# Substitutions in a minibinder against Cystatin-11

A tryptophan on a helical stretch of Cystatin-11 was the most distinctive residue of this site. It sat beside a phenylalanine, with an aspartate-bearing loop and strands carrying hydrophobic side chains and two lysines nearby. Every structure and binding outcome described here was computed by a structure prediction model, and none was measured.

Target sequence: MMARPWQTPQLLLAILVALVALTHQERRKTFMSVEEVPVSEPQVIATLQFVINDFNKKSDDKYNFRIVRVLKVWKQVTDHMEYHVNMEMRRTTCQKLETTNCMFQEGELYKQIECFYSVFVVPWFEKYKILNKNCTDG

Starting binder: NLEKMQAEFEELMAKLMAMPGVNKQELTFDRAYFNYILQEEEEEDEEKRKEKEKELEELLEHMRKKLAKAEAQ

Here is the predicted structure of the unmutated complex.
């Protein structure tokens, strides 16, 4: 008794669907390595330091800002590494070359801003490039 | 010039990629950084152009040191 020939196409279709599903799942894991990371991660700390230094270097404000709160950080890895940070910063009593005893200003000179940065990071070379920056008065 | 720097980068990359014991993930990221700097728009500002060339030269020196270290092992 011969096997019915149409059953072979059904098996091939089921195998094809399973292969497509497996490759789709594998592709998602491979192409989208994006994860929220803790602020305590050493690379995050280094990236934040670069960002605030770059902000203050380019700022027209008389006083330096410092980070008050990190709202969210996430890491994106493809053929390179990107860190994305969302944070709040406040104006301090320190001017551009001052580094110690910087207190957050209050009263008339109070200012807080919220900034988002995307940063290209090469950790072993300690190089950083700002890809995107968006700051708003908060 | 940038063409000479790119030619050297590709030569160093080819040698390093062929060597055992070299971290290939780092080489992938080194290439991404090199390409990113090359793709930055060239401006009439001579200072920015010199900074771009300085960054590329620093990366080339870093890769020369990687190769020298790998060959010594």
């Amino acid at each position: 008794m011969m096997a019915r020939p149409w059953q072979t196409p059904q098996l091939l279709l089921a195998i094809l669907v399973a292969l497509v599903a497996l490759t789709h799942q594998e592709r998602r894991k491979t192409f989208m390595s994006v994860e929220e990371v803790p602020v305590s991660e050493p690379q995050v700390i280094a990236t934040l330091q670069f960002v605030i230094n770059d902000f203050n270097k380019k700022s027209d404000d008389k006083y330096n800002f410092r980070i008050v709160r990190v709202l969210k950080v996430w890491k994106q890895v493809t053929d390179h590494m990107e860190y994305h940070v969302n944070m709040e910063m406040r104006r301090t009593t320190c001017q551009k070359l001052e580094t110690t005893n910087c207190m957050f200003q209050e009263g008339e000179l109070y200012k807080q801003i919220e900034c988002f940065y995307s940063v290209f990071v090469v950790p072993w070379f300690e190089k950083y490039k700002i890809l995107n920056k968006n700051c708003t008065d908060g | 010039n940038l063409e000479k720097m790119q030619a050297e980068f590709e030569e160093l990359m080819a040698k390093l990629m062929a060597m055992p014991g070299v971290n290939k993930q780092e080489l992938t990221f080194d290439r991404a950084y090199f390409n990113y700097i090359l793709q930055e728009e060239e401006e009439e500002d001579e200072e920015k152009r010199k900074e771009k060339e300085k960054e590329l030269e620093e990366l080339l020196e870093h890769m020369r040191k990687k190769l020298a270290k790998a060959e010594a092992q």

The binder had 73 residues, so every higher residue number below belongs to the target. On binder helix 2, Glu26, Phe29 and Asp30 met target Trp124, Thr28 and Ala32 lay against Asp79, and Tyr33 and Tyr36 covered the surface around Phe120. Helix 3 brought Leu59 and His62 to Phe125, while binder Glu40, Glu55 and Glu58 paired with the target lysines. Each variant was compared with its parent, the best design up to that point.

1. K66R, in helix 3, scored level with the parent and was not kept. Lysine only grazed target Trp124, and arginine did the same, so exchanging one long positive side chain for another altered little at this edge of the interface.

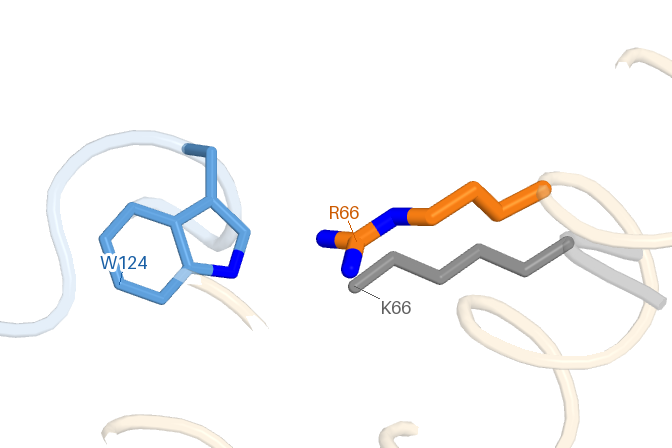
K66R is shown beside target Trp124, with the old side chain gray, the new one orange and the target's residues blue. Each close-up shows one of several predicted models, with close polar atoms joined by dashes; the text follows the consensus of the predictions, so the two can differ.

2. D30E, Y36P and E55D together were disfavored by the calculation and dropped. In the parent, Asp30 hydrogen-bonded to target Trp124, Tyr36 rested on Phe120, Lys129 and Leu131, and Glu55 formed a salt bridge with Lys129. The variant could not be placed reliably. Proline, which breaks helical backbone hydrogen bonding, was a plausible cause, though it was not tested alone.

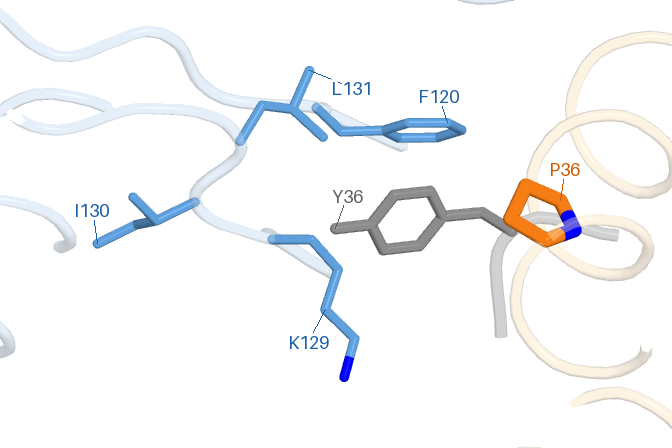
Y36P is laid onto the parent's pose, with target Phe120, Lys129, Ile130 and Leu131.

3. Y33S with Y36W scored below the parent, which was retained. Binder Tyr33 had spanned target Phe120, Val122, Phe125, Lys127 and Lys129, and the variant had no dependable binding arrangement. Serine may have left that broad surface uncovered, or tryptophan may have been too bulky one helical turn along.

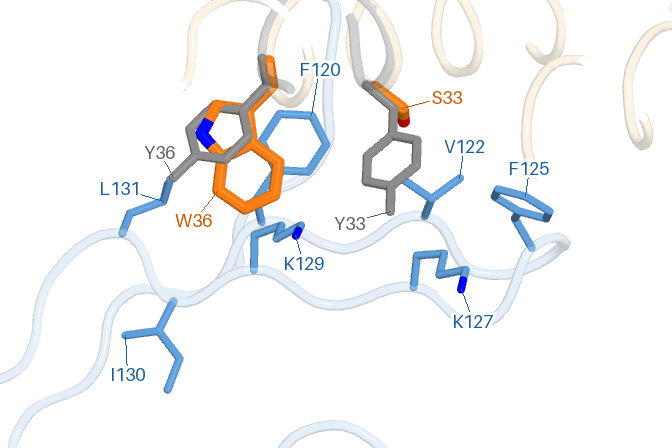
Y36W and Y33S are laid onto the parent's pose, with target Phe120, Val122, Phe125, Lys127, Lys129 and Leu131.

4. F29M, in helix 2, was predicted to be advantageous and was carried forward. Phenylalanine had touched target Val77, Asp79, His80 and Trp124, whereas methionine kept only His80 and Trp124. Elsewhere, binder Ile37 reached Lys129 and Thr28 eased away from Asp79. The flexible, unbranched side chain may have let the helix settle more comfortably.

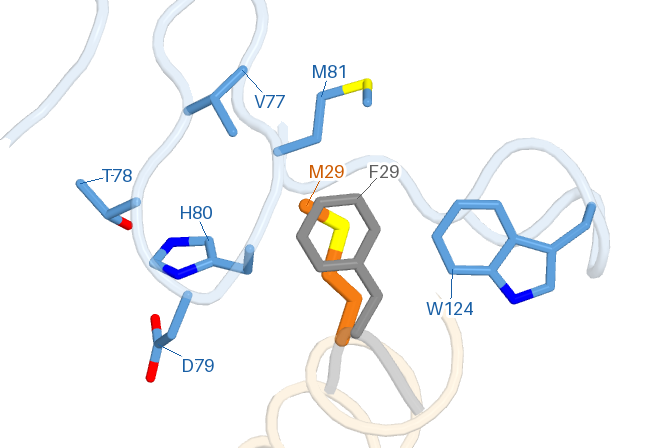
F29M is shown with target Val77, Asp79, His80 and Trp124.

5. T28I with A32S scored above the parent and replaced it. Both positions faced target Asp79 from helix 2. Isoleucine packed against that loop residue where threonine had hardly reached, and serine kept alanine's contact while adding hydrogen bonds to the aspartate's backbone and side chain. Binder Asp30 lost some packing with Trp124. Either substitution, or both, could have supplied the gain.

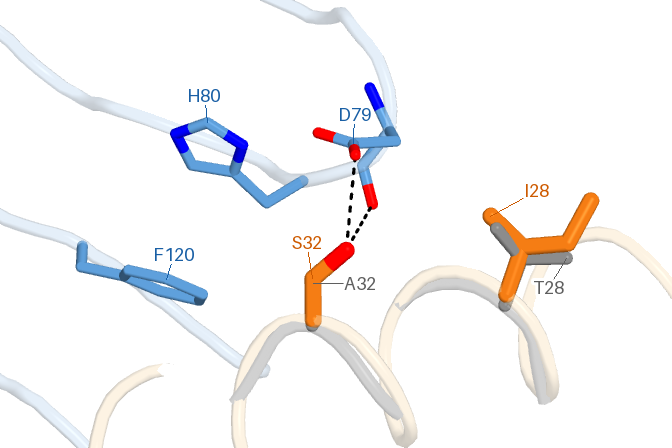
A32S and T28I are shown with target Asp79, His80 and Phe120.

6. K4A, D30E and Y36L were together favored by the calculation, and all were kept. Position 4, in helix 1, had no lasting target contact before or after. Glu30 preserved the hydrogen bond to Trp124 and, being a methylene longer, also packed against it. Leu36 met Phe120, Lys129 and Leu131 as tyrosine had, with less bulk. Binder Ser32 shifted its packing from Asp79 to Phe120, and Tyr33 lost Lys129. A better fit of helix 2 seemed likely, but no single substitution could be credited.

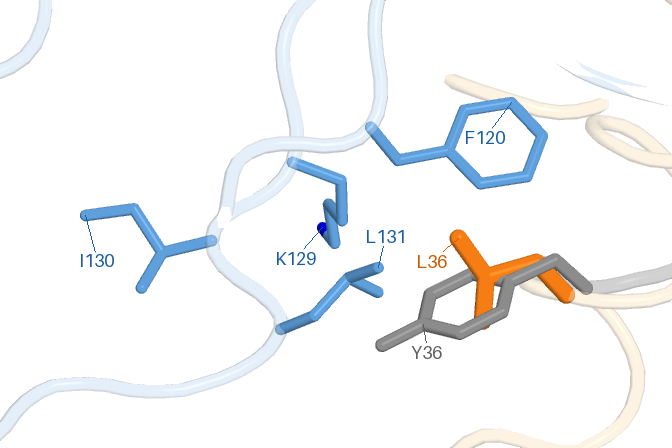
Y36L is shown with target Phe120, Lys129, Ile130 and Leu131.

7. Q6A scored far below the parent and was discarded. Neither side chain at this helix 1 position steadily touched the target, yet binder Tyr33 lost its contact with Phe125. An indirect effect was possible, but the contacts did not explain so large a drop.

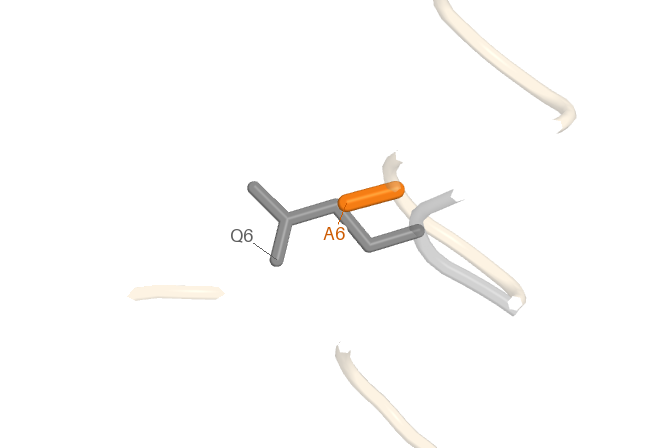
Q6A is shown with no target residue near enough to draw.

8. I28F with E40K was much less likely to bind, by the model, and was set aside. The parent's Ile28 had lain against target Asp79, and its loop residue Glu40 had paired with Lys129. No trustworthy complex emerged for the variant. Lysine could have repelled Lys129, and the phenyl ring could have crowded the target loop.

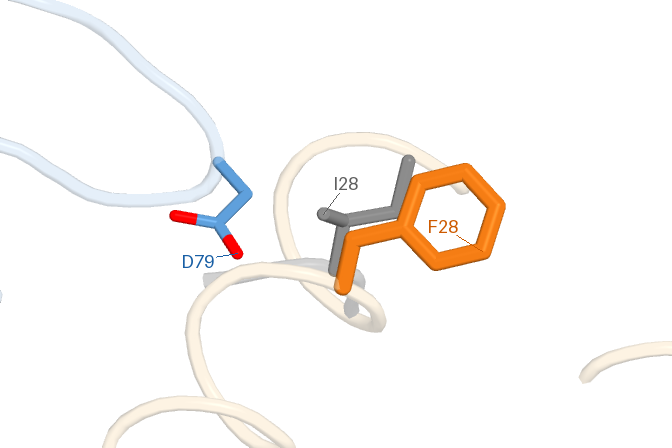
I28F is shown beside target Asp79.

9. L36F alone was predicted to be severely damaging, so leucine stayed. Phenylalanine touched the same target residues, Phe120, Lys129 and Leu131, while binder Ser32 moved its packing from Phe120 back to Asp79 and Tyr33 regained Lys129. These shifts reversed those in variant 6, suggesting that an aromatic ring here seated the helix less well than leucine did.

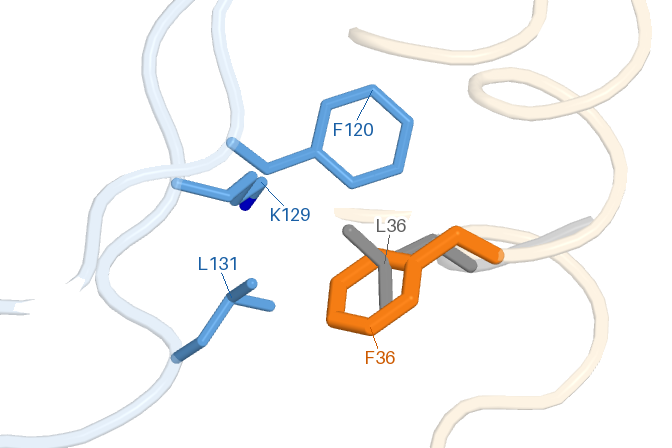
L36F is shown with target Phe120, Lys129 and Leu131.

10. Y33D, E58V and L59V were strongly disfavored as a group and rejected. In the parent, Tyr33 covered the hydrophobic patch, Glu58 paired with target Lys127, and Leu59 leaned on Phe125. The variant's placement was uncertain. A charge against nonpolar surface, a missing salt bridge and a shorter hydrophobic side chain could each have contributed.

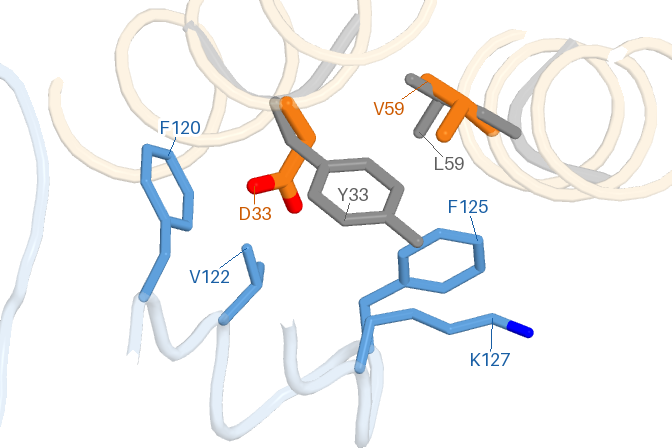
Y33D and L59V are laid onto the parent's pose, with target Phe120, Val122, Phe125 and Lys127.

11. E26F with Y33V scored far below the parent and went no further. Binder Glu26 had packed against target Trp124, and the model found no convincing arrangement for the variant. Valine, though hydrophobic, was probably too short to replace the ring of Tyr33, but its effect could not be separated from that of E26F.

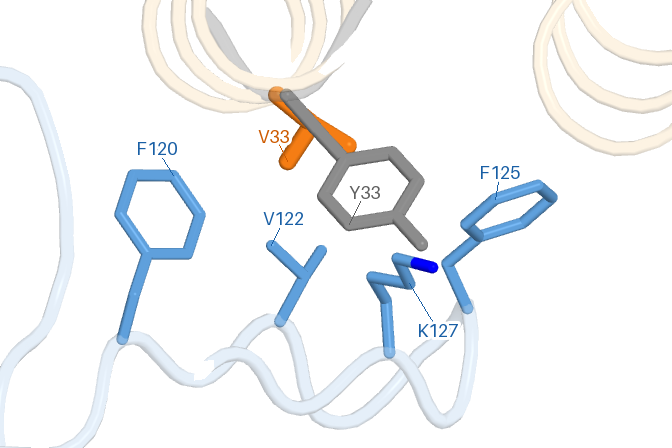
Y33V is shown with target Phe120, Val122, Phe125 and Lys127.

12. E26I, E40A and H62W were predicted to be highly damaging together, and the parent stood. The original side chains had contacted target Trp124, Lys129 and Phe125, respectively, whereas the new ones could not be located with confidence. Alanine could not form the salt bridge, and the other two may have fitted poorly beside the target's aromatic pair.

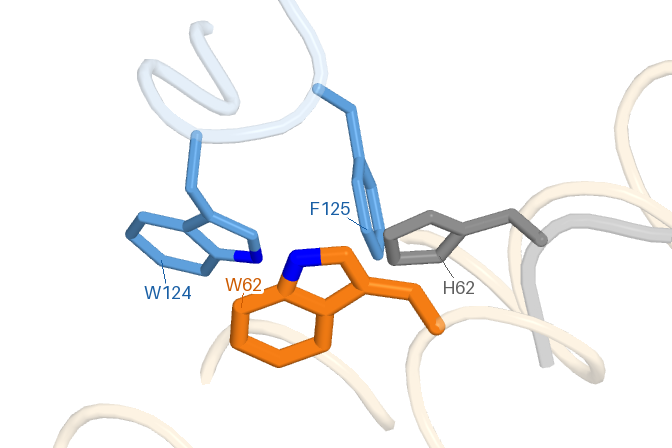
H62W is shown with target Trp124 and Phe125.

13. S32A, R49E and L56M were predicted to be tolerated, without a gain, and were not adopted. Ala32 still touched target Phe120 but lacked serine's hydrogen bonds to Asp79. Positions 49 and 56, in helix 3, made no persistent target contact in either form, and binder Tyr33 replaced Ile37 against Lys129. The serine hydrogen bonds therefore appeared dispensable, at least in this combination.

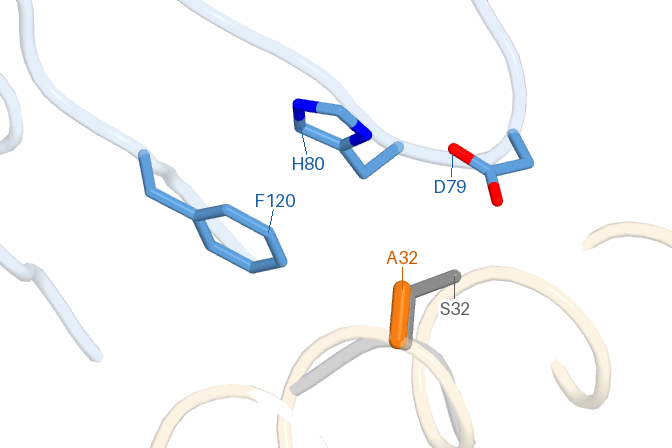
S32A is shown with target Asp79, His80 and Phe120.

14. E30R made binding much less likely, by the model, and was dropped. Glutamate had both hydrogen-bonded to target Trp124 and packed against it, while arginine yielded no reliable complex. A carboxylate can accept a hydrogen bond from the indole NH and arginine's side chain cannot, which may explain the loss.

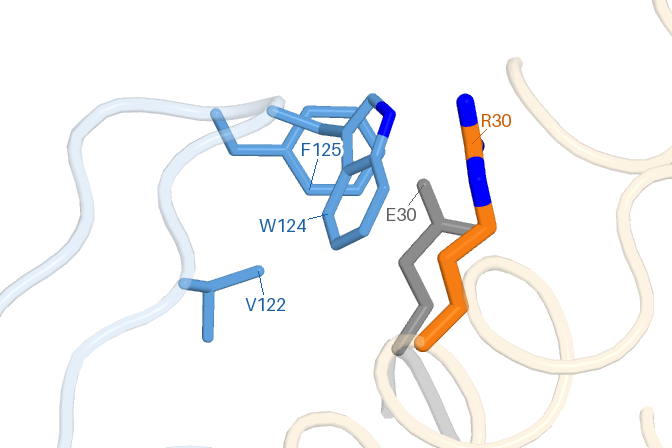
E30R is shown with target Val122, Trp124 and Phe125.

15. F34H was favored by the calculation and became the parent. Neither residue at this helix 2 position held a steady target contact. Binder Tyr33 regained Lys129 as Ile37 lost it, and Ser32 gave up its hydrogen bond to the Asp79 side chain while keeping the one to the backbone. These small shifts offered no clear reason for the gain.

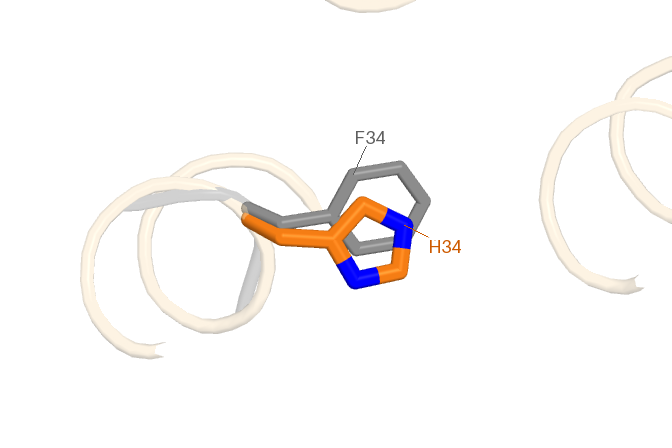
F34H is shown with no target residue near enough to draw.

16. E30F scored far below the parent, so glutamate was retained. In place of the hydrogen bond and packing at target Trp124, the model gave no settled binding arrangement. Taken with E30R, this suggested that the position needed a hydrogen-bond acceptor, and that bulk beside the tryptophan was not enough.

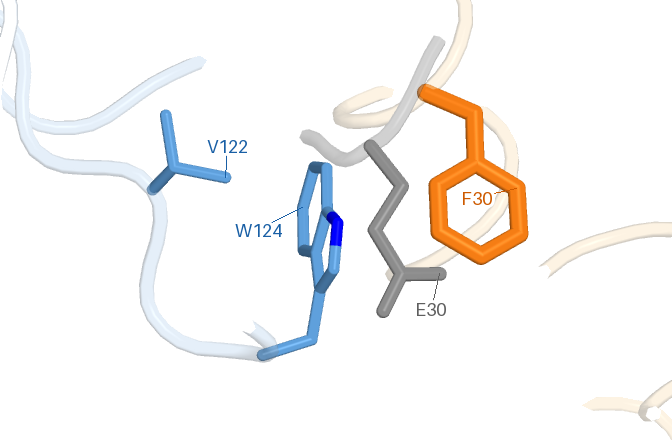
E30F is shown with target Val122 and Trp124.

17. Y33W scored about the same as the parent and was not kept. Tryptophan preserved all of tyrosine's contacts and added target Tyr128. Meanwhile, binder Glu55 switched its salt bridge from Lys129 to Lys127, and Glu30 lost its packing with Trp124. Either large aromatic side chain apparently covered the patch adequately.

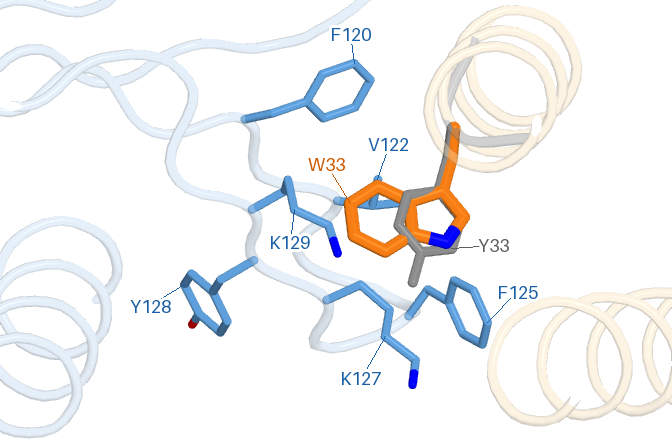
Y33W is shown with target Phe120, Val122, Phe125, Lys127, Tyr128 and Lys129.

18. S32A with L36F was disfavored by the calculation, leaving the parent in place. Ala32 lay against target Asp79 and His80, without serine's backbone hydrogen bond or Phe120 contact, while Phe36 kept leucine's partners. Variants 9 and 13 pointed to phenylalanine as the likelier cause, although they came from an earlier parent.

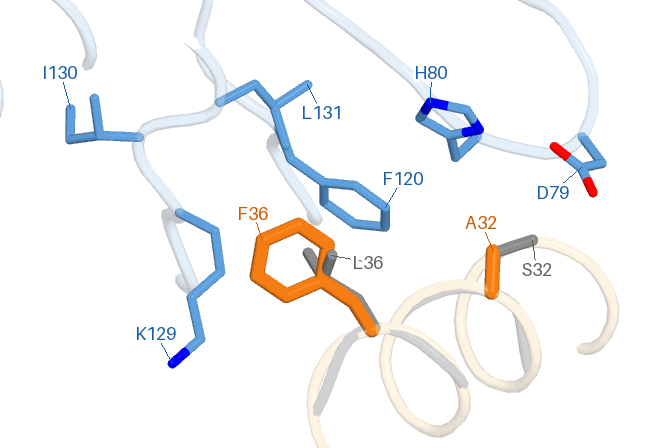
L36F and S32A are shown with target Asp79, His80, Phe120, Lys129 and Leu131.

The best design overall was variant 15, which carried K4A, T28I, F29M, D30E, A32S, F34H and Y36L. It scored far above the starting binder, and its interface was predicted with confidence.

Final binder: NLEAMQAEFEELMAKLMAMPGVNKQELIMERSYHNLILQEEEEEDEEKRKEKEKELEELLEHMRKKLAKAEAQ

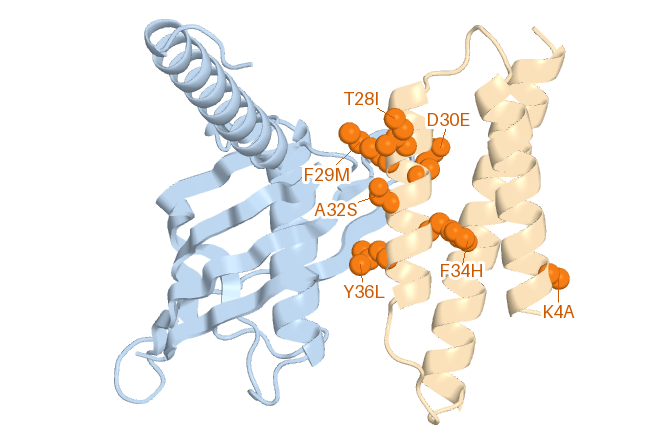
The final complex is shown with the target pale blue, the binder pale orange and side chains that differ from the start as orange spheres.

Against this target, the predictions favored an interface carried by binder helix 2. Around target Trp124, they preferred methionine to phenylalanine at position 29, and an acidic hydrogen-bond acceptor at 30. The patch formed by Phe120, Val122 and Phe125 suited tyrosine or tryptophan at 33, with a compact leucine nearby at 36. Facing the Asp79 loop, Ile28 and Ser32 were favored as a pair, although alanine at 32 was tolerated in one combination. The best design also retained Glu26 against Trp124, Leu59 and His62 against Phe125, and Glu40, Glu55 and Glu58 opposite the target lysines, but none of these was changed alone.

The calculations argued most directly against arginine or phenylalanine at 30, phenylalanine at 36, and alanine at 6, even though that last position lay outside the interface. Less certainly, because other substitutions accompanied them, they disfavored small or acidic residues at 33, proline at 36, and removal of the glutamates at 40 and 58.